The site on this Streptomyces SLOG family protein poses a mixed chemical problem: a binder must cover exposed hydrocarbon, satisfy the backbone of a strand edge and accommodate the charged side chains around them. All structures and binding effects here are computed, not measured, and may be mistaken.

Target: MKILVTGSRDWEDAATVERAIFHALYETKTAHRESVLIHGACPTGADAQAARYATAMGMHVLAVPAQWDRWGKSAGYIRNGEMIDLDPDVCLAFIRSRSRGASMTADLAEKAGIETRRVLA

Starting minibinder: MRILVLKSIEGNIYFFDGKEFKKINEEELEELKKKEKKVRIIYVDTDNKSEEDIADLLKLFRKP

Modelled complex:
């Protein structure tokens, strides 16, 4: 199972991130070792929390950093499109009210036909 | 058939051709791009993963 996590850099509630990932795997009866967590390589917030959980539980982790040197201000948008192109089975978006980046990624996933779950704070 | 290539921030290049995991160099990547209709290169941070872990991970992106 391929799980995309996107979220606010200031997301604080790690337990909510962990429960959402566990629930997605539980629903599909997927072992953690047979799954991959895809995230945008943010060092804080939902990305970091999801990556820590995934590592601790034995999931594969695929970090997709933005290439700022190559794409400049477009790097974040391009990186988010690359994650969508990996065709995740579900997108879990952890959005504080001020985050446009996480909202944008969730919108792209939804438009691509990916099951998208938004958790708002 | 689409080929997914992972290019790490350290410069390592990995892909799964449907049967086996391969680690290649830039010259081999250019040859792969000439041989295959669709090669998608994704820039990744492999975070000190073993090559076995990367190979297992790539199998999850296997599609006809």
């Amino acid at each position: 199972m391929k799980i995309l996590v996107t979220g606010s850099r200031d997301w604080e509630d790690a337990a909510t991130v962990e429960r959402a990932i566990f629930h997605a795997l539980y629903e599909t009866k997927t072992a953690h070792r047979e799954s991959v967590l895809i995230h945008g390589a943010c060092p804080t917030g939902a990305d970091a929390q999801a990556a820590r959980y995934a590592t601790a539980m034995g999931m594969h982790v695929l970090a997709v950093p933005a290439q700022w040197d190559r794409w400049g201000k477009s790097a974040g948008y391009i990186r988010n499109g690359e994650m969508i192109d990996l065709d995740p089975d579900v997108c879990l978006a952890f959005i504080r009210s001020r985050s446009r980046g996480a909202s944008m990624t969730a919108d792209l996933a939804e438009k691509a036909g990916i099951e998208t779950r938004r958790v708002l704070a | 058939m689409r080929i997914l290539v992972l290019k790490s921030i350290e410069g390592n290049i990995y892909f799964f051709d449907g049967k086996e995991f391969k680690k290649i160099n830039e010259e081999e990547l250019e040859e792969l791009k000439k041989k295959e209709k669709k090669v998608r290169i994704i820039y990744v941070d492999t975070d000190n993963k073993s090559e076995e872990d990367i190979a297992d991970l790539l199998k999850l992106f296997r599609k006809p």

Initially, binder strand 4 lies along target L62, V64 and P65, with binder D45 making a backbone hydrogen bond to target A63. Binder helix 2 covers target V36, H60 and L62. Every change below is to the binder.

## Candidate 1

Should the binder carry D53→E, D56→E and L60→F, its predicted affinity rises. F60 covers target E34, S35, V36 and H60 as leucine did, perhaps more fully, while neither glutamate makes a firm contact. The contacts single out no cause, and all three changes carry forward.

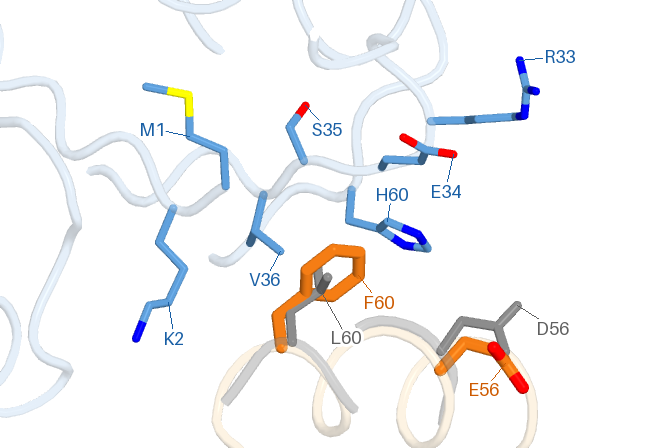
L60→F and D56→E near target E34, S35, V36 and H60, with old side chains gray, new ones orange and target residues blue. Dashes in these pictures mark polar contacts in a single prediction; the description keeps to bonds found in a majority of the models.

## Candidate 2

For binding to the target, Y43→H with T46→I is predicted to be beneficial. Tyrosine rested against target P65 and Q67; histidine hydrogen-bonds to Q67 and E82, a plausible source of the gain. Binder I46 only grazes target L62. Both changes are kept.

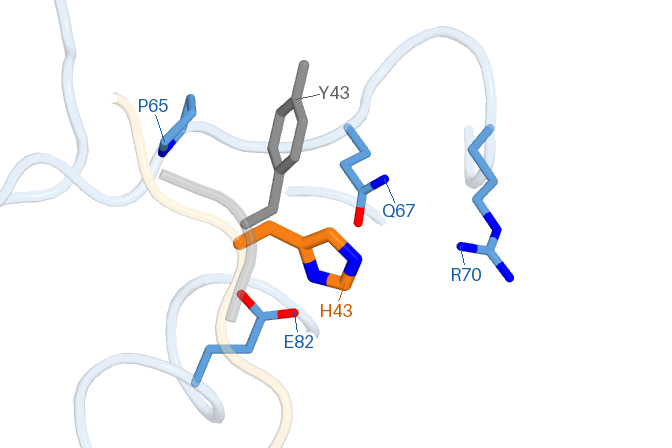
Y43→H with target P65, Q67, R70 and E82.

## Candidate 3

With D17→N, K49→Y and F61→L, computed affinity declines from the best design so far. Binder position 17 stays off the interface, and Y49 preserves the hydrogen bond to the backbone of target V61. Binder L61 holds target L62 and L86 but loses K2 and I38, possibly leaving that patch underfilled.

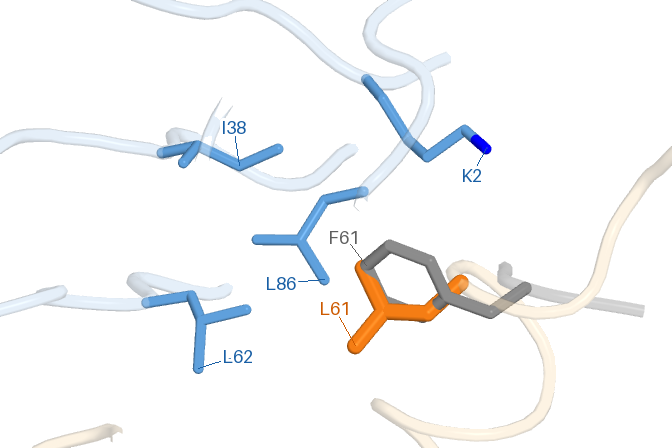
F61→L with target K2, I38, L62 and L86.

## Candidate 4

Where R40→K, F60→H, F61→E and K63→Y are made, predicted affinity drops steeply. No reliable binding pose emerges, so the new contacts are unknown. One suspect is binder E61, which would put a charge against target I38, L62 and L86.

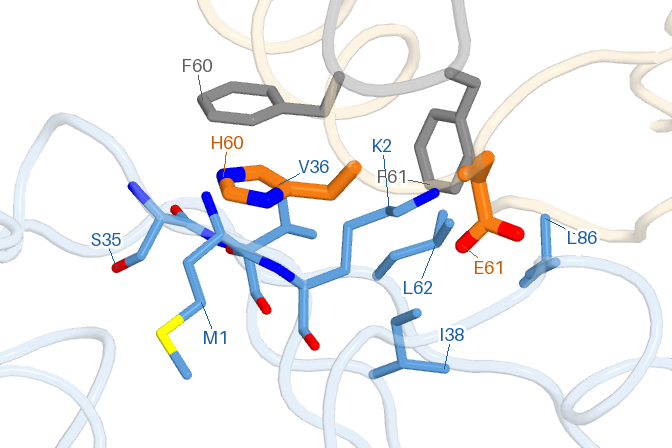
F60→H and F61→E laid onto the earlier design's pose, near target K2, V36, I38, L62 and L86.

## Candidate 5

In the presence of H43→Y, I46→T, E53→D and F60→L, modelled binding appears greatly diminished. These reversals undo most of the accumulated changes. Binder Y43 returns to target P65 and Q67 without histidine's hydrogen bonds, a likely cost, and binder L60 misses target K2.

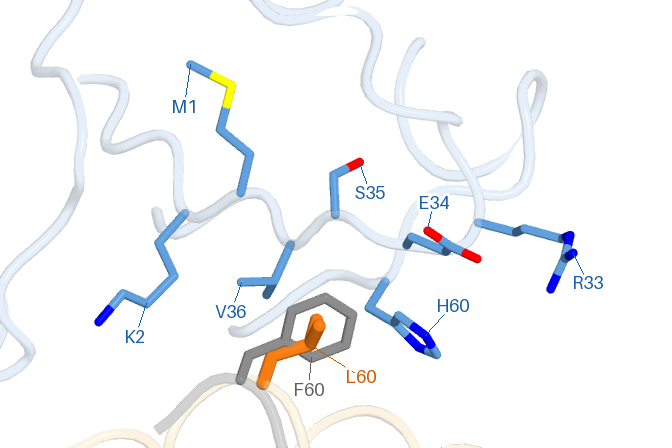
F60→L beside target K2, E34, S35, V36 and H60.

## Candidate 6

Per the model, F60→L with K63→L probably impairs recognition of the target. Binder position 60 loses target K2 and H60, while position 63 has no lasting contact either way. Reduced coverage may matter here, although binder R40 also loses its hydrogen bond to the backbone of target D85.

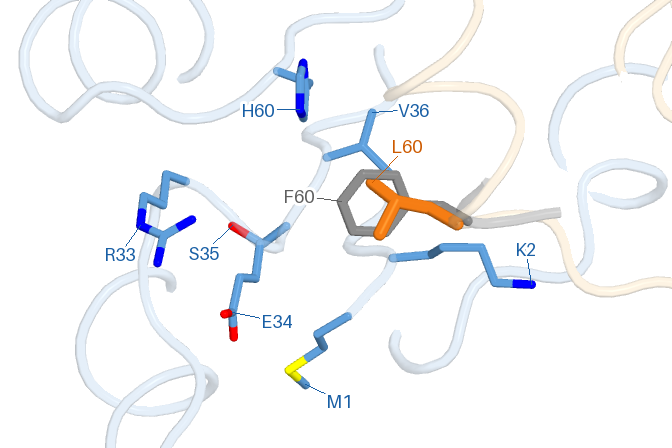
F60→L with target K2, V36 and H60.

## Candidate 7

Should the binder carry L4→K, I41→N, V44→I and D45→K, its expected affinity falls sharply. Binder I44 still meets target L62, and K45 retains the backbone bond to target A63. These contacts explain little; polar replacements at binder positions 4 and 41 might instead disturb its own sheet.

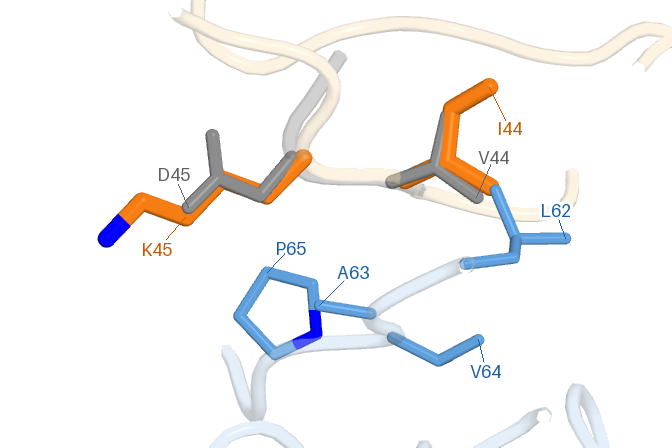
V44→I and D45→K along target L62, A63, V64 and P65.

## Candidate 8

For binding, I9→L, H43→G, K49→L and F60→L are together predicted to be harmful. Binder L9 still touches target P65, but G43 gives up the hydrogen bonds to target Q67 and E82, and L49 the one to target V61. Those polar losses may contribute, as may L60 missing target K2.

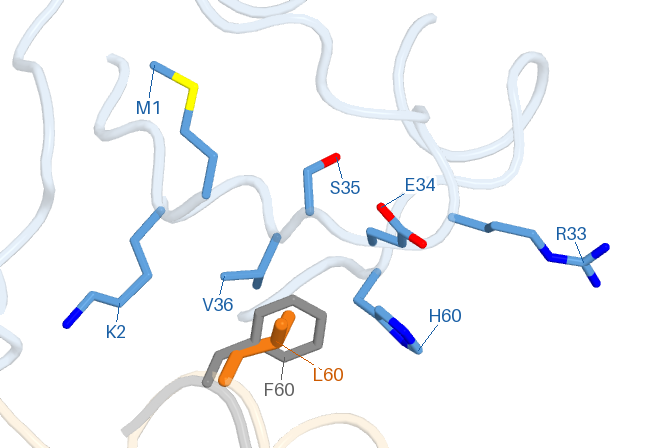
F60→L near target K2, E34, S35 and V36.

## Candidate 9

With K7→V and I42→V, computed affinity stays about level with the best design so far. Binder position 7 has no steady target contact, and V42 reaches target V64, E82 and L86 just as isoleucine did, suggesting that either branched side chain suffices. Neither change is kept.

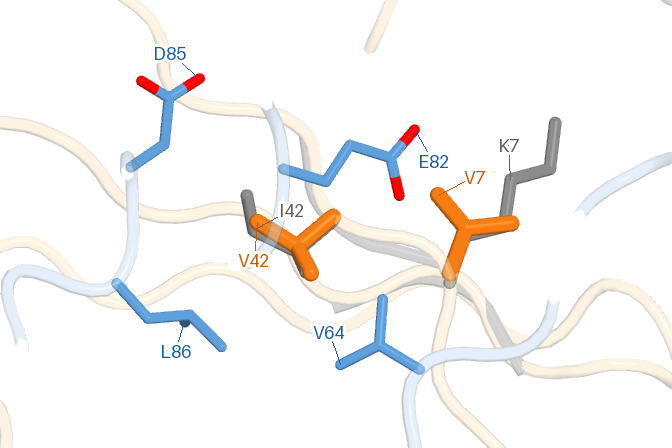
I42→V and K7→V, with target V64, E82, D85 and L86.

## Candidate 10

Where K38→D, L57→I, F60→L and F61→L are made, predicted affinity climbs. Binder D38 stays off the interface, I57 trades target V36 for H60, and L60 covers only target E34 and V36. Binder L61 packs against target K2, L62 and L86, adding a backbone hydrogen bond to K2.

Elsewhere, binder E53 gains a hydrogen bond to target H60, and binder R40 forms a salt bridge with target D85. Both leucines appeared in losing candidates, so their value probably depends on their neighbors; together the smaller side chains may let the helix settle differently. All four changes carry forward.

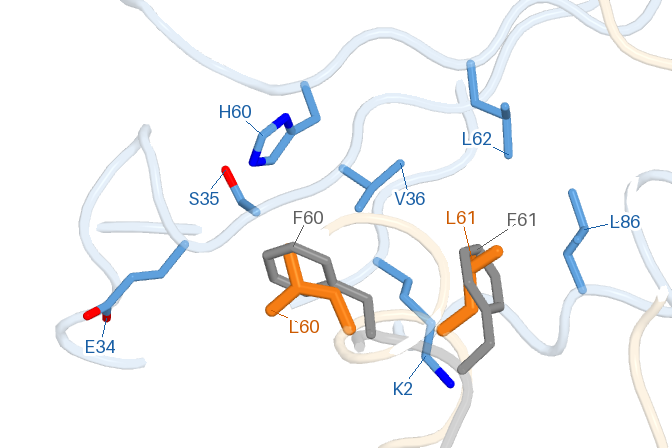
F60→L and F61→L with target K2, E34, V36, L62 and L86.

## Candidate 11

In the presence of R2→H, H43→M, D45→M and P64→N, modelled binding appears much weaker. Binder H2 loses arginine's hydrogen bond to the backbone of target D85. Binder M43 touches target Q67 but loses the bonds to Q67 and E82, a likely penalty. The backbone pairing at binder position 45 survives.

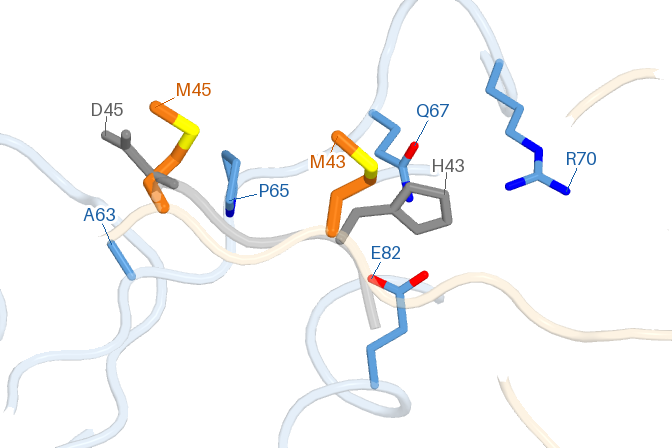
H43→M and D45→M with target A63, P65, Q67 and E82.

## Candidate 12

Per the model, R40→I, I42→V, E53→W and L60→R probably impair recognition. Binder I40 cannot form the salt bridge with target D85, and W53 contacts target H60 without glutamate's hydrogen bond. New bonds from binder R60 to the backbone of target R33 and E34 apparently do not compensate.

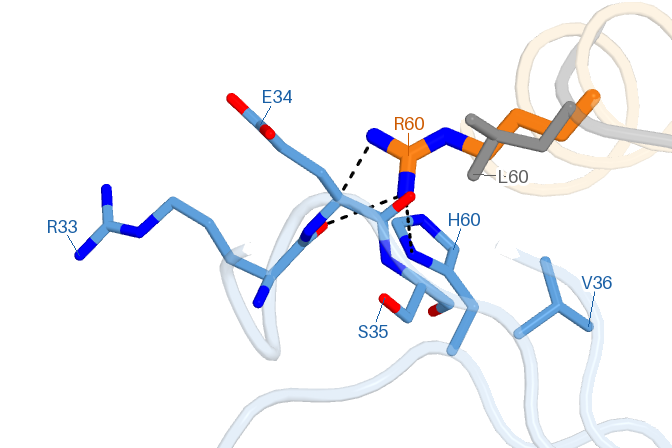
L60→R beside target R33, E34 and V36.

## Candidate 13

Should the binder carry I9→R, E53→A, E56→D and L60→A, its predicted affinity falls. Binder A53 loses target H60, D56 only brushes it, and A60 scarcely reaches target E34 and V36. The shortened helix side chains seem likelier causes than position 9, whose contact remains marginal.

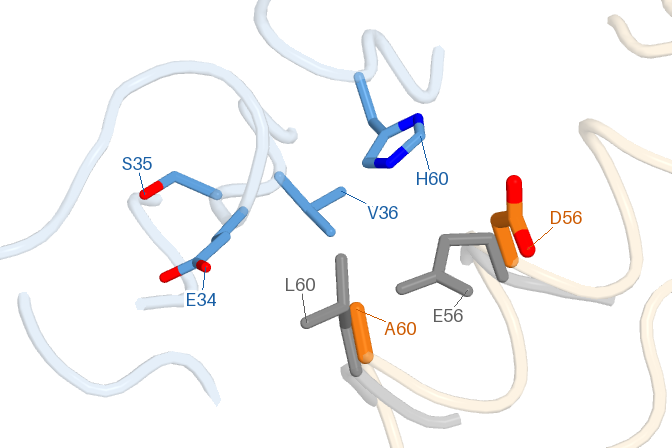
L60→A and E56→D near target E34, V36 and H60.

## Candidate 14

For binding, L6→P, R40→L, I41→T and K63→E are predicted to be detrimental. Binder L40 touches target D85 without the salt bridge, while E63 keeps the backbone bond to target K2. Proline also removes a backbone donor from binder strand 1 and may distort it.

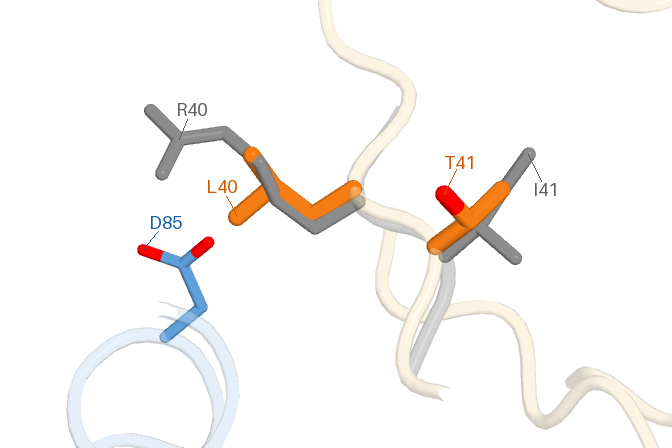
R40→L and I41→T near target D85.

## Candidate 15

With L4→W and I41→H, computed affinity declines far below the best design so far. Binder W4 extends from target L86 onto D85, and H41 loses a faint contact with target E82. Binder R40 no longer packs against D85, and binder H43 loses its bonds to E82, suggesting that the bulkier side chains displace useful neighbors.

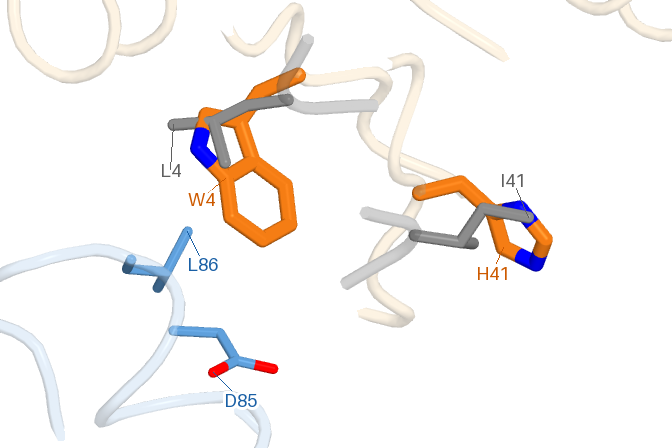
L4→W and I41→H near target D85 and L86.

## Candidate 16

Where I42→K, V44→A, L61→K and K63→Y are made, predicted affinity slips badly. The complex cannot be placed with confidence. Presumably, lysines are poor replacements against target V64, L62 and L86, and alanine leaves L62 less covered.

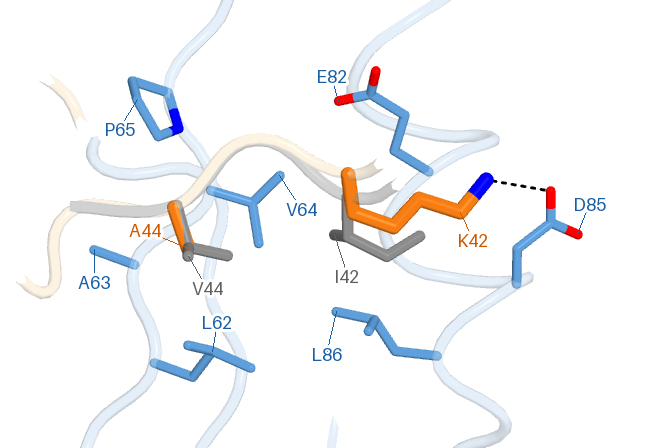
I42→K and V44→A with target L62, V64, E82 and L86.

## What the target wants

The best design overall is candidate 10, predicted to bind far better than the start, with a confidently modelled interface. It carries K38→D, Y43→H, T46→I, D53→E, D56→E, L57→I and F61→L.

Final sequence: MRILVLKSIEGNIYFFDGKEFKKINEEELEELKKKEKDVRIIHVDIDNKSEEEIAEILKLLRKP

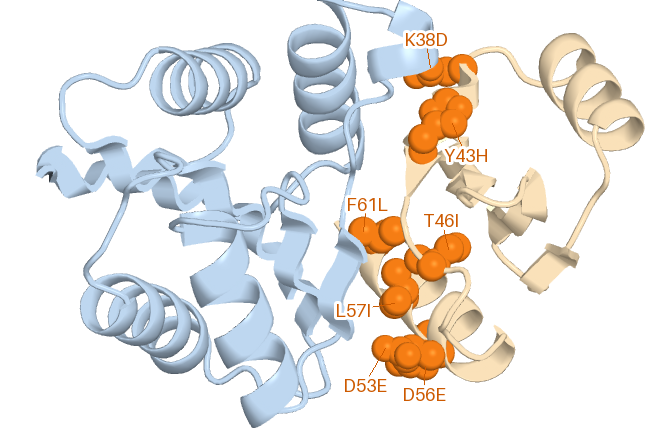
The final complex, target pale blue and binder pale orange, with side chains that differ from the start as orange spheres.

The predictions favor moderately sized hydrophobic side chains at binder positions 4, 42, 44, 57, 60 and 61, covering target V36, L62, V64 and L86. Position 42 accepts isoleucine or valine, while the choice of leucine or phenylalanine at 60 and 61 seems to depend on context.

Around this center they favor binder H43 against target Q67 and E82, binder R2 and R40 at target D85, and binder E53 and E56 beside target H60. Binder position 45 pairs through its backbone with target A63, and binder K49 bonds to the backbone of target V61. Because changes came in groups, these individual preferences are inferences. The predictions argue against charges in the hydrophobic center, added bulk at binder positions 4 and 41, and replacements that give up the surrounding hydrogen bonds.